# Shaping a nanobody against ribosomal protein uL29

The target, bacterial large ribosomal subunit protein uL29: MAFTKKVKQVYQNMTIEELKKELDKLTKEYISMNIQKSVKAPDNPMKIRNTRRLIALIKTLIREKELGIRK

The starting nanobody: QVQLQESGGGLVQAGGSLRLSCAASERSFSIDTMGWFRQGPGKEREFAAAINLRSGSTYYADSVKGRFTISRDNDKNTVYLQMNSLKPDDTAVYYCAASDYVSVLILQIEDEVDYWGQGTQVTVSS

Predicted complex (target, then binder):
Amino acid sequence: MAFTKKVKQVYQNMTIEELKKELDKLTKEYISMNIQKSVKAPDNPMKIRNTRRLIALIKTLIREKELGIRK
Amino acid sequence: QVQLQESGGGLVQAGGSLRLSCAASERSFSIDTMGWFRQGPGKEREFAAAINLRSGSTYYADSVKGRFTISRDNDKNTVYLQMNSLKPDDTAVYYCAASDYVSVLILQIEDEVDYWGQGTQVTVSS
Repeated sequence: MAFTKKVKQVYQNMTIEELKKELDKLTKEYISMNIQKSVKAPDNPMKIRNTRRLIALIKTLIREKELGIRK
Repeated sequence: QVQLQESGGGLVQAGGSLRLSCAASERSFSIDTMGWFRQGPGKEREFAAAINLRSGSTYYADSVKGRFTISRDNDKNTVYLQMNSLKPDDTAVYYCAASDYVSVLILQIEDEVDYWGQGTQVTVSS
């Protein structure tokens, strides 16, 4: 699933430092979703996939900003 | 599907406080973020606050930061908005919002909200 322009713009407008903080938060949430602790119903598989894809987007944006390709 | 029910709105004098509540139906496991939007008279609906139900991470609009506090009670599938130091400009219909995104930053995007409440009126008199 492709993210909308508005979703991408939220992250594109963040600094590298803000993106790294968000990446840390999302990574922790992703790990939590994959650990099947005492949850009666597992998370929606599409939510897990979408979270992984968001992490990938943020990693790409960080790399682009570090390389000077993106402001 | 997910149903959101707001409560706690009312009339308050400037400088006062109100606490809004929003309960989500127990039948939904598709929600990871919840929050609040508001729509003042003649204005577009705008984001106020969001919380991640799993981590407790929060995010606030600049206009309410420091005055509003969003919190959760996962045992009751309920989020709260504590509104302090209220101003006449805070007068609005407050809508509960929910999404299956885990990022509180995405909830600020109205088009990405999956579920809306019916709204509760908050009126702040001068």

The site is largely helical. The nanobody's CDR3 loop meets a greasy patch including the target's Phe3, Val7, Val10 and Leu54, while CDR1 and CDR2 face charged target residues such as Glu29, Asp43 and Lys47. Numbering runs sequentially along each chain, without an antibody scheme.

Every structure and outcome here is a computed prediction, not a laboratory measurement. Each round changes the working design, the best binder so far, and is judged against it.

## Round 1

Does changing isoleucine 109 to methionine in CDR3 reduce predicted binding? Yes, sharply. Ile109 rests against the target's Lys6, Val7 and Val10, whereas the variant cannot be placed with confidence. Methionine is also hydrophobic, so this spot may need isoleucine's particular branched shape.

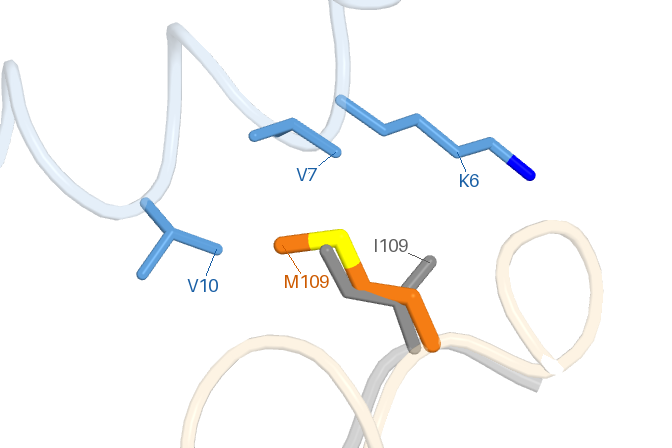
Isoleucine 109 to methionine beside target Lys6, Val7 and Val10, with the old side chain gray, the new one orange and target residues blue. Dashes in these pictures mark polar contacts in a single prediction; the text goes by what most predictions agree on, which may be fewer bonds.

## Round 2

With aspartate 100 changed to asparagine and leucine 105 to arginine, both in CDR3, is tighter binding predicted? No, it is essentially unchanged, and neither is kept. Either residue at 100 only grazes the target's Lys47. Leu105 lies against target Met14 and Glu22; arginine still touches Met14 and forms a salt bridge with Glu22, apparently an even trade.

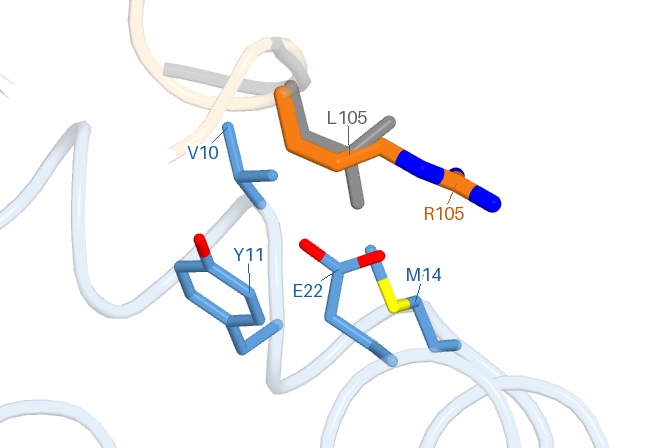
Leucine 105 to arginine near target Val10, Tyr11, Met14 and Glu22.

## Round 3

Might changing aspartate 32 to serine in CDR1 be expected to weaken binding? No, it should bind better, and Ser32 joins the working design. A salt bridge and packing with the target's Lys47 give way to a hydrogen bond. In CDR2, Ser57 gains a hydrogen bond to target Lys25, while Ser55 loses one to Glu29. Giving up a salt bridge looks costly, but a small, neutral residue may let the loops settle better.

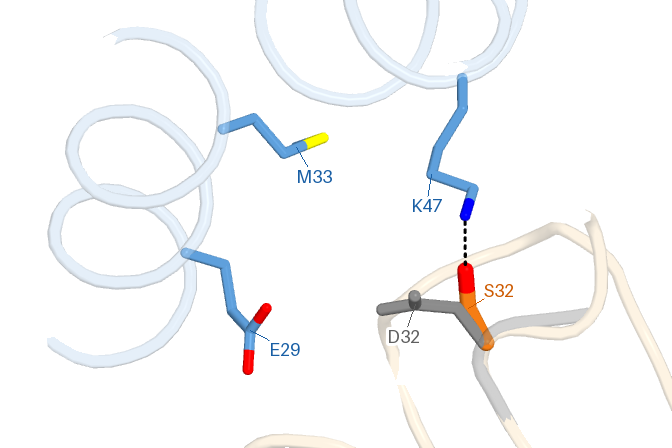
Aspartate 32 to serine near target Glu29, Met33 and Lys47.

## Round 4

Is changing tyrosine 101 to methionine along with leucine 105 to arginine neutral for predicted binding? Yes, and the working design stands. In CDR3, Tyr101 now covers the target's Phe3, Asn50 and Leu54, while methionine reaches only Asn50. Arg105 again pairs with target Glu22 and touches Met14. Both positions seem to have some latitude, though opposing effects could cancel.

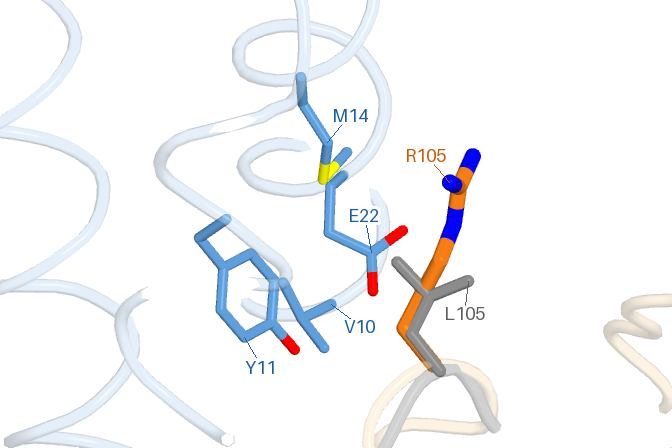
Leucine 105 to arginine beside target Val10, Tyr11, Met14 and Glu22.

## Round 5

Does changing tyrosine 101 to phenylalanine reduce predicted binding? No, binding holds, and with no gain Tyr101 stays. The ring still meets the target's Phe3 but leaves Asn50 and Leu54, and the backbone of the binder's Phe29 gains a hydrogen bond to target Lys47. The tyrosine hydroxyl appears dispensable.

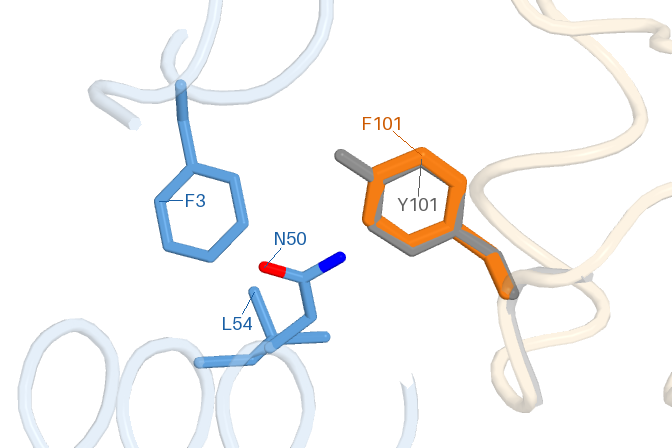
Tyrosine 101 to phenylalanine near target Phe3, Asn50 and Leu54.

## Round 6

Does a variant changing leucine 105 to valine and isoleucine 109 to tryptophan bind more tightly in the model? No, far more weakly. The original CDR3 residues span the target's Met14, Glu22, Lys6, Val7 and Val10; the variant finds no reliable placement. Bulky tryptophan is a plausible culprit given round 1, but the shorter valine could contribute too.

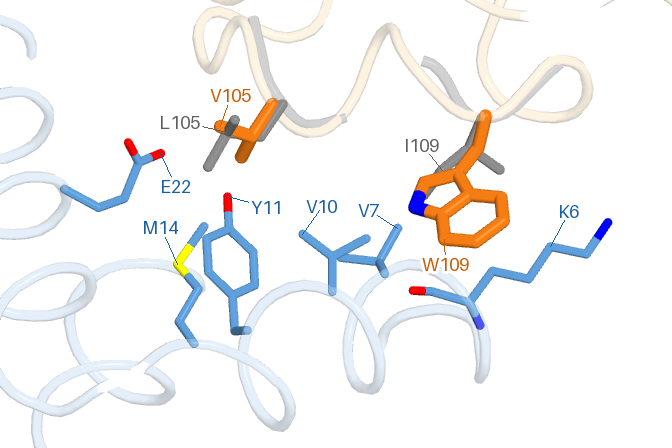
Leucine 105 to valine and isoleucine 109 to tryptophan near target Lys6, Val7, Val10, Tyr11, Met14 and Glu22.

## Round 7

Might changing glutamate 112 to phenylalanine in CDR3 be expected to impair binding? Yes, much poorer binding is expected. Both side chains touch the target's Val7, but the ring cannot make glutamate's hydrogen bond to Thr4. The salt bridge from binder Arg54 to target Asp43 also disappears, suggesting that Glu112 helps position the whole nanobody.

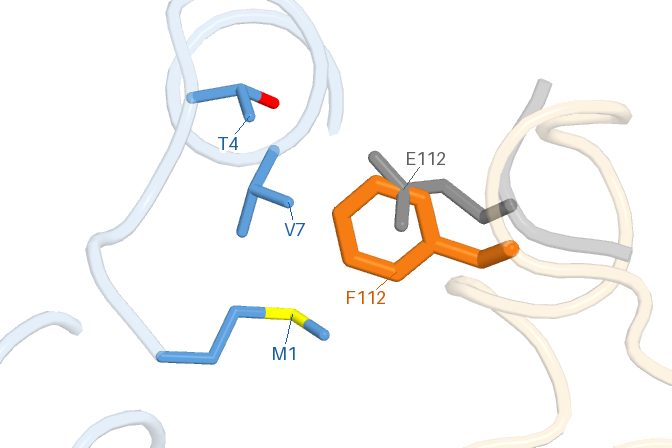
Glutamate 112 to phenylalanine near target Met1, Thr4 and Val7.

## Round 8

Is changing serine 103 to valine along with isoleucine 109 to arginine neutral in the prediction? No, it is highly detrimental, leaving no trustworthy arrangement of the complex. Valine lacks the hydroxyl through which Ser103, in CDR3, bonds to the target's Tyr11 and Glu22. Arginine brings positive charge to Ile109's greasy spot beside target Lys6. Either could be responsible.

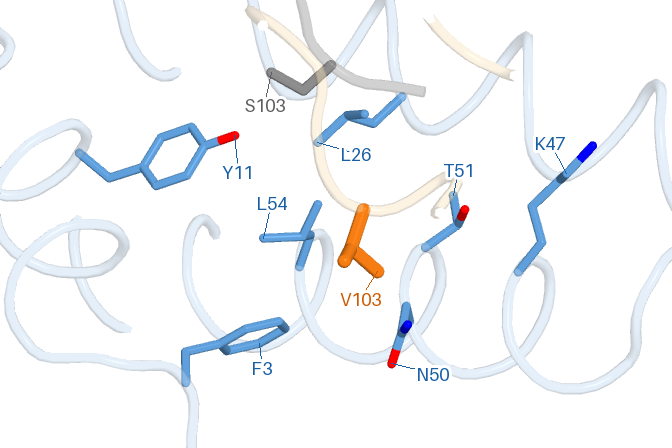
Serine 103 to valine, with the variant laid onto the earlier design's pose, amid target Phe3, Tyr11, Leu26, Lys47, Asn50, Thr51 and Leu54.

## Round 9

Does changing isoleucine 106 to tryptophan reduce predicted binding? Yes, severely. This CDR3 isoleucine nestles among the target's Val7, Tyr11 and Leu54, and with tryptophan the binder's position becomes uncertain. The space is probably too tight for a double ring.

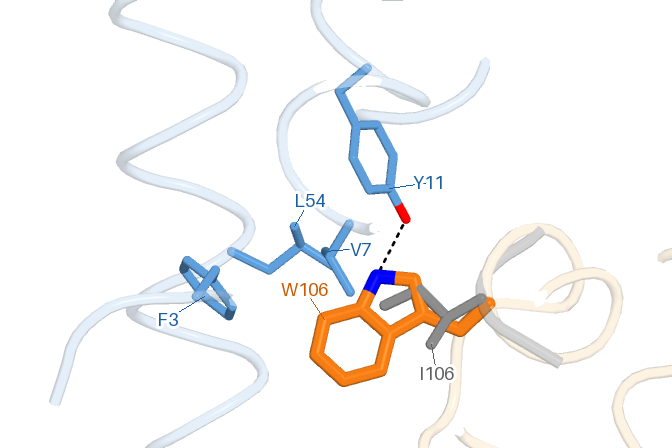
Isoleucine 106 to tryptophan among target Phe3, Val7, Tyr11 and Leu54.

## Round 10

With serine 32 changed to tyrosine and arginine 54 to glutamine, is tighter binding predicted? No, it is far weaker. Tyr32 gives up the hydrogen bond to the target's Lys47 and finds no lasting partner. In CDR2, Gln54 retains arginine's hydrogen bond to target Gln36 but, being uncharged, loses the salt bridges to Glu29 and Asp43. Both losses may matter.

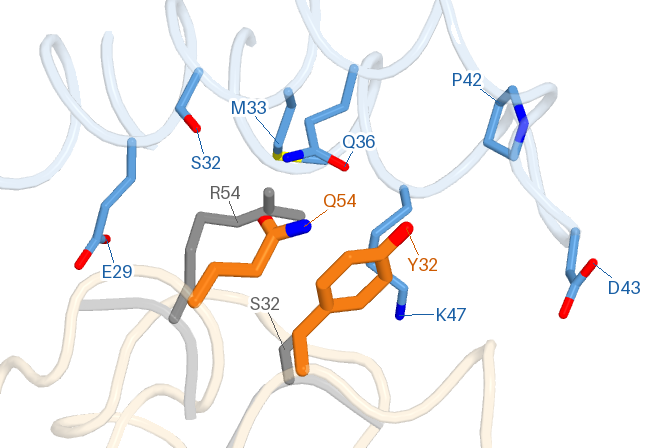
Arginine 54 to glutamine and serine 32 to tyrosine near target Glu29, Ser32, Met33, Gln36, Pro42, Asp43 and Lys47.

## Round 11

Might changing tyrosine 101 to arginine be expected to weaken binding? Yes, greatly. Arginine abandons the target's Asn50 and Leu54 and merely brushes Phe3, and binder Arg54 parts from target Asp43. Since methionine and phenylalanine are tolerated with fewer contacts than tyrosine, the likely problem is charge on a mostly nonpolar surface.

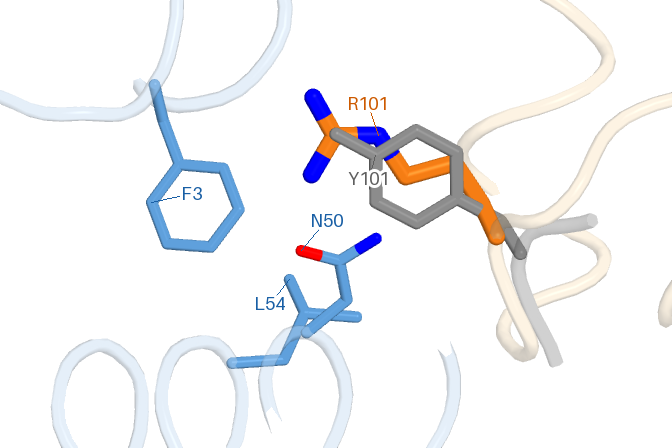
Tyrosine 101 to arginine near target Phe3, Asn50 and Leu54.

## Round 12

Is changing serine 32 back to aspartate along with tyrosine 101 to arginine neutral for modelled binding? No, it is strongly detrimental. Ser32's bond to the target's Lys47 and Tyr101's packing give way to a complex with no dependable geometry. Each new residue is the less favored choice in an earlier round, and combining them offers no rescue.

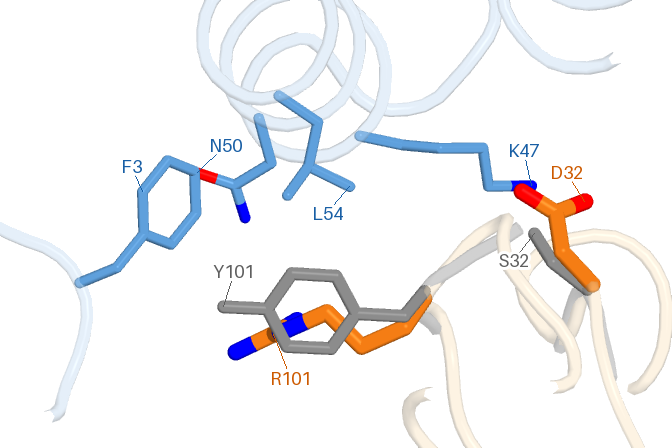
Tyrosine 101 to arginine and serine 32 to aspartate, with the variant laid onto the earlier design's pose, near target Phe3, Lys47, Asn50 and Leu54.

## Round 13

Does changing serine 32 to glutamine along with isoleucine 109 to valine reduce predicted binding? Yes, by a wide margin. Gln32 loses the bond to the target's Lys47 and holds nothing steadily. Val109 still touches target Lys6 and Val7 but falls short of Val10. One residue may be too long and the other too short, though their effects cannot be separated.

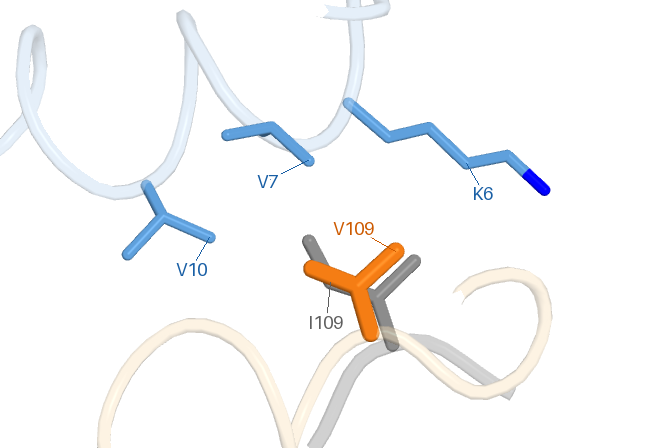
Isoleucine 109 to valine beside target Lys6, Val7 and Val10.

## Round 14

Does changing glutamate 112 to glutamine give tighter predicted binding? No, binding is weaker, though less drastically than with phenylalanine. Contact with the target's Val7 survives, but the hydrogen bond to Thr4 goes, as does binder Arg54's bridge to target Asp43. Glutamine is nearly the same shape, so the negative charge seems to matter.

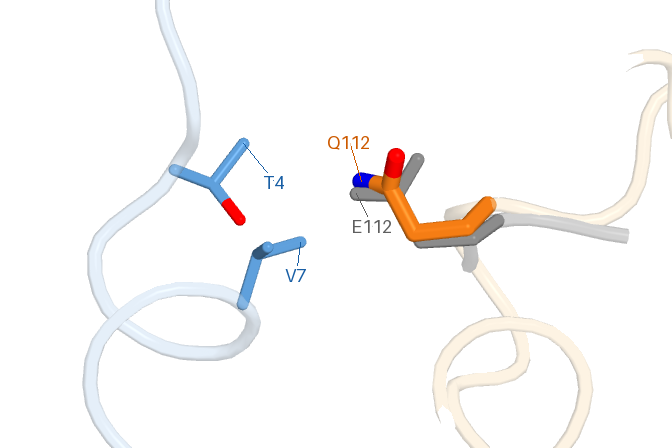
Glutamate 112 to glutamine near target Thr4 and Val7.

## Round 15

Might changing serine 55 to phenylalanine along with aspartate 100 to leucine be expected to weaken binding? No, it should bind better, and both enter the working design.

In CDR2, Ser55 hardly reaches the target's Glu29, whereas phenylalanine lies against Lys28 and Glu29, whose carbon stems can support a ring. Asp100, by now bonded to target Asn44 and salt-bridged to Lys47, becomes a leucine resting on Met46 and Lys47. Binder Arg54 also gains contact with the target's Ser32. Added nonpolar packing plausibly explains the gain, but the credit belongs to the pair.

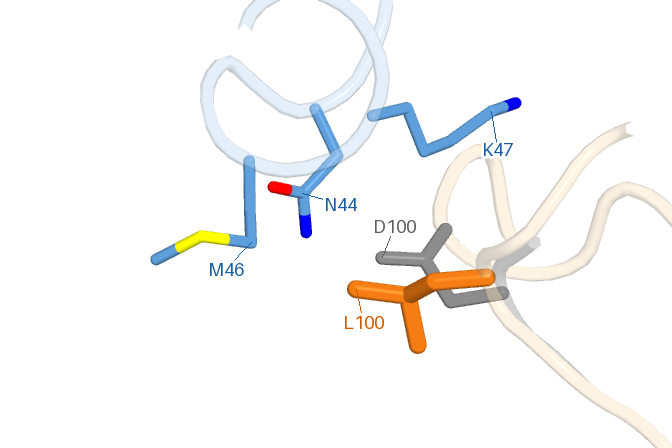
Aspartate 100 to leucine near target Asn44, Met46 and Lys47.

## Round 16

Is changing aspartate 111 to asparagine along with glutamate 112 to phenylalanine neutral in the prediction? No, it is very detrimental. These CDR3 residues lose their salt bridge to the target's Lys6 and hydrogen bond to Thr4. Both shift onto target Phe3, with Phe112 also reaching Asn50, Thr51 and Leu54, while binder Arg54 leaves target Asp43. The new packing apparently cannot replace the polar anchors.

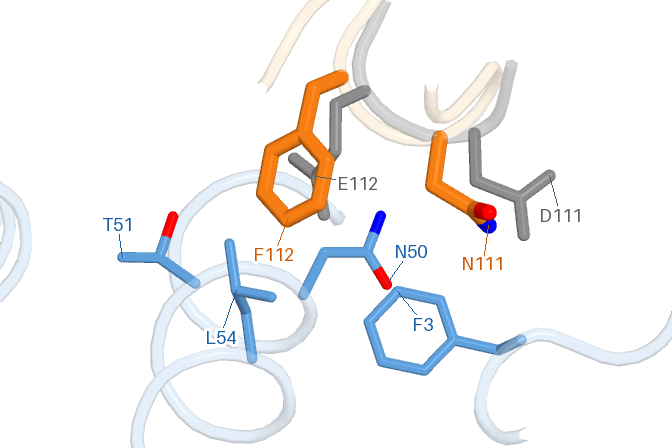
Glutamate 112 to phenylalanine and aspartate 111 to asparagine, with the old binder laid onto the new pose, near target Phe3, Asn50, Thr51 and Leu54.

## Round 17

Does changing asparagine 52 to serine in CDR2 reduce predicted binding? Yes, although both residues hydrogen-bond to the target's Glu29. Elsewhere, binder Arg54 stops packing against target Glu29 and Ser32, and Leu100 leaves Lys47, while Phe55 and Val102 gain contacts. The cause is unclear, but the shorter side chain may shift the loop.

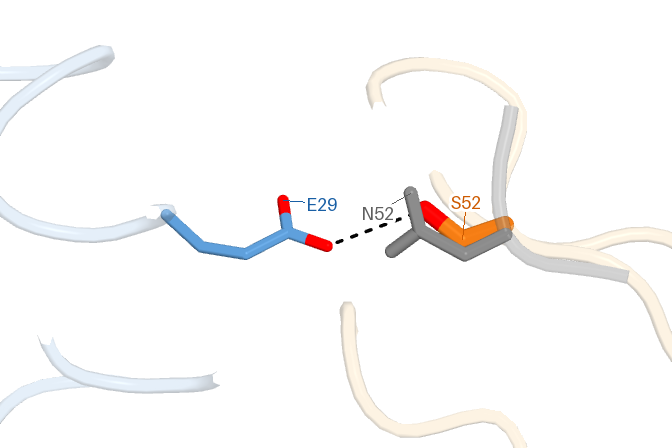
Asparagine 52 to serine beside target Glu29.

## Round 18

Does changing phenylalanine 55 to glycine give tighter modelled binding? No, it is weaker. Packing against the target's Lys28 and Glu29 is replaced by a backbone hydrogen bond to Glu29, and binder Ser32 loses its bond to target Lys47. This suggests the ring contributes, though glycine's flexibility could also be costly.

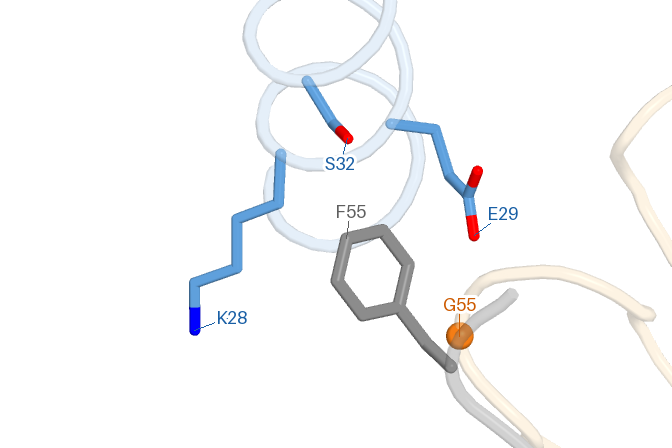
Phenylalanine 55 to glycine near target Lys28, Glu29 and Ser32.

## What this target wants

The best design overall comes from round 15: QVQLQESGGGLVQAGGSLRLSCAASERSFSISTMGWFRQGPGKEREFAAAINLRFGSTYYADSVKGRFTISRDNDKNTVYLQMNSLKPDDTAVYYCAASLYVSVLILQIEDEVDYWGQGTQVTVSS

It carries aspartate 32 to serine, serine 55 to phenylalanine and aspartate 100 to leucine. It is predicted to bind far better than the start, with moderate confidence in the interface.

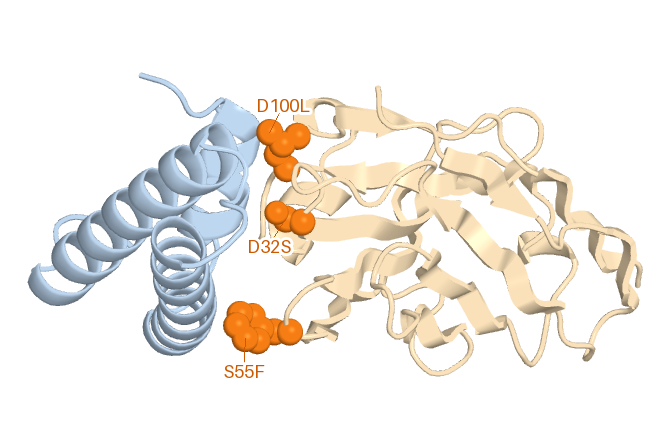
The final complex, with the target pale blue, the binder pale orange and side chains that differ from the start as orange spheres.

In CDR3, the predictions favor closely fitted isoleucines at 106 and 109 around the target's Val7, and glutamate at 112 toward Thr4. Position 101 suits an uncharged, hydrophobic residue, while 105 accepts leucine or arginine. Ser103 and Asp111 supply polar links worth preserving, though neither is changed alone.

Across the rest of the interface, they favor a small serine at 32 facing the target's Lys47, asparagine at 52 facing Glu29, and the hydrophobic pair Phe55 and Leu100. Binder Arg54 bridges target Glu29 and Asp43, and its charge probably helps, though it too is never tested alone.

The predictions argue against extra bulk at 106, reshaping 109, arginine at 101, glycine at 55, larger residues at 32 and removing the charge at 112.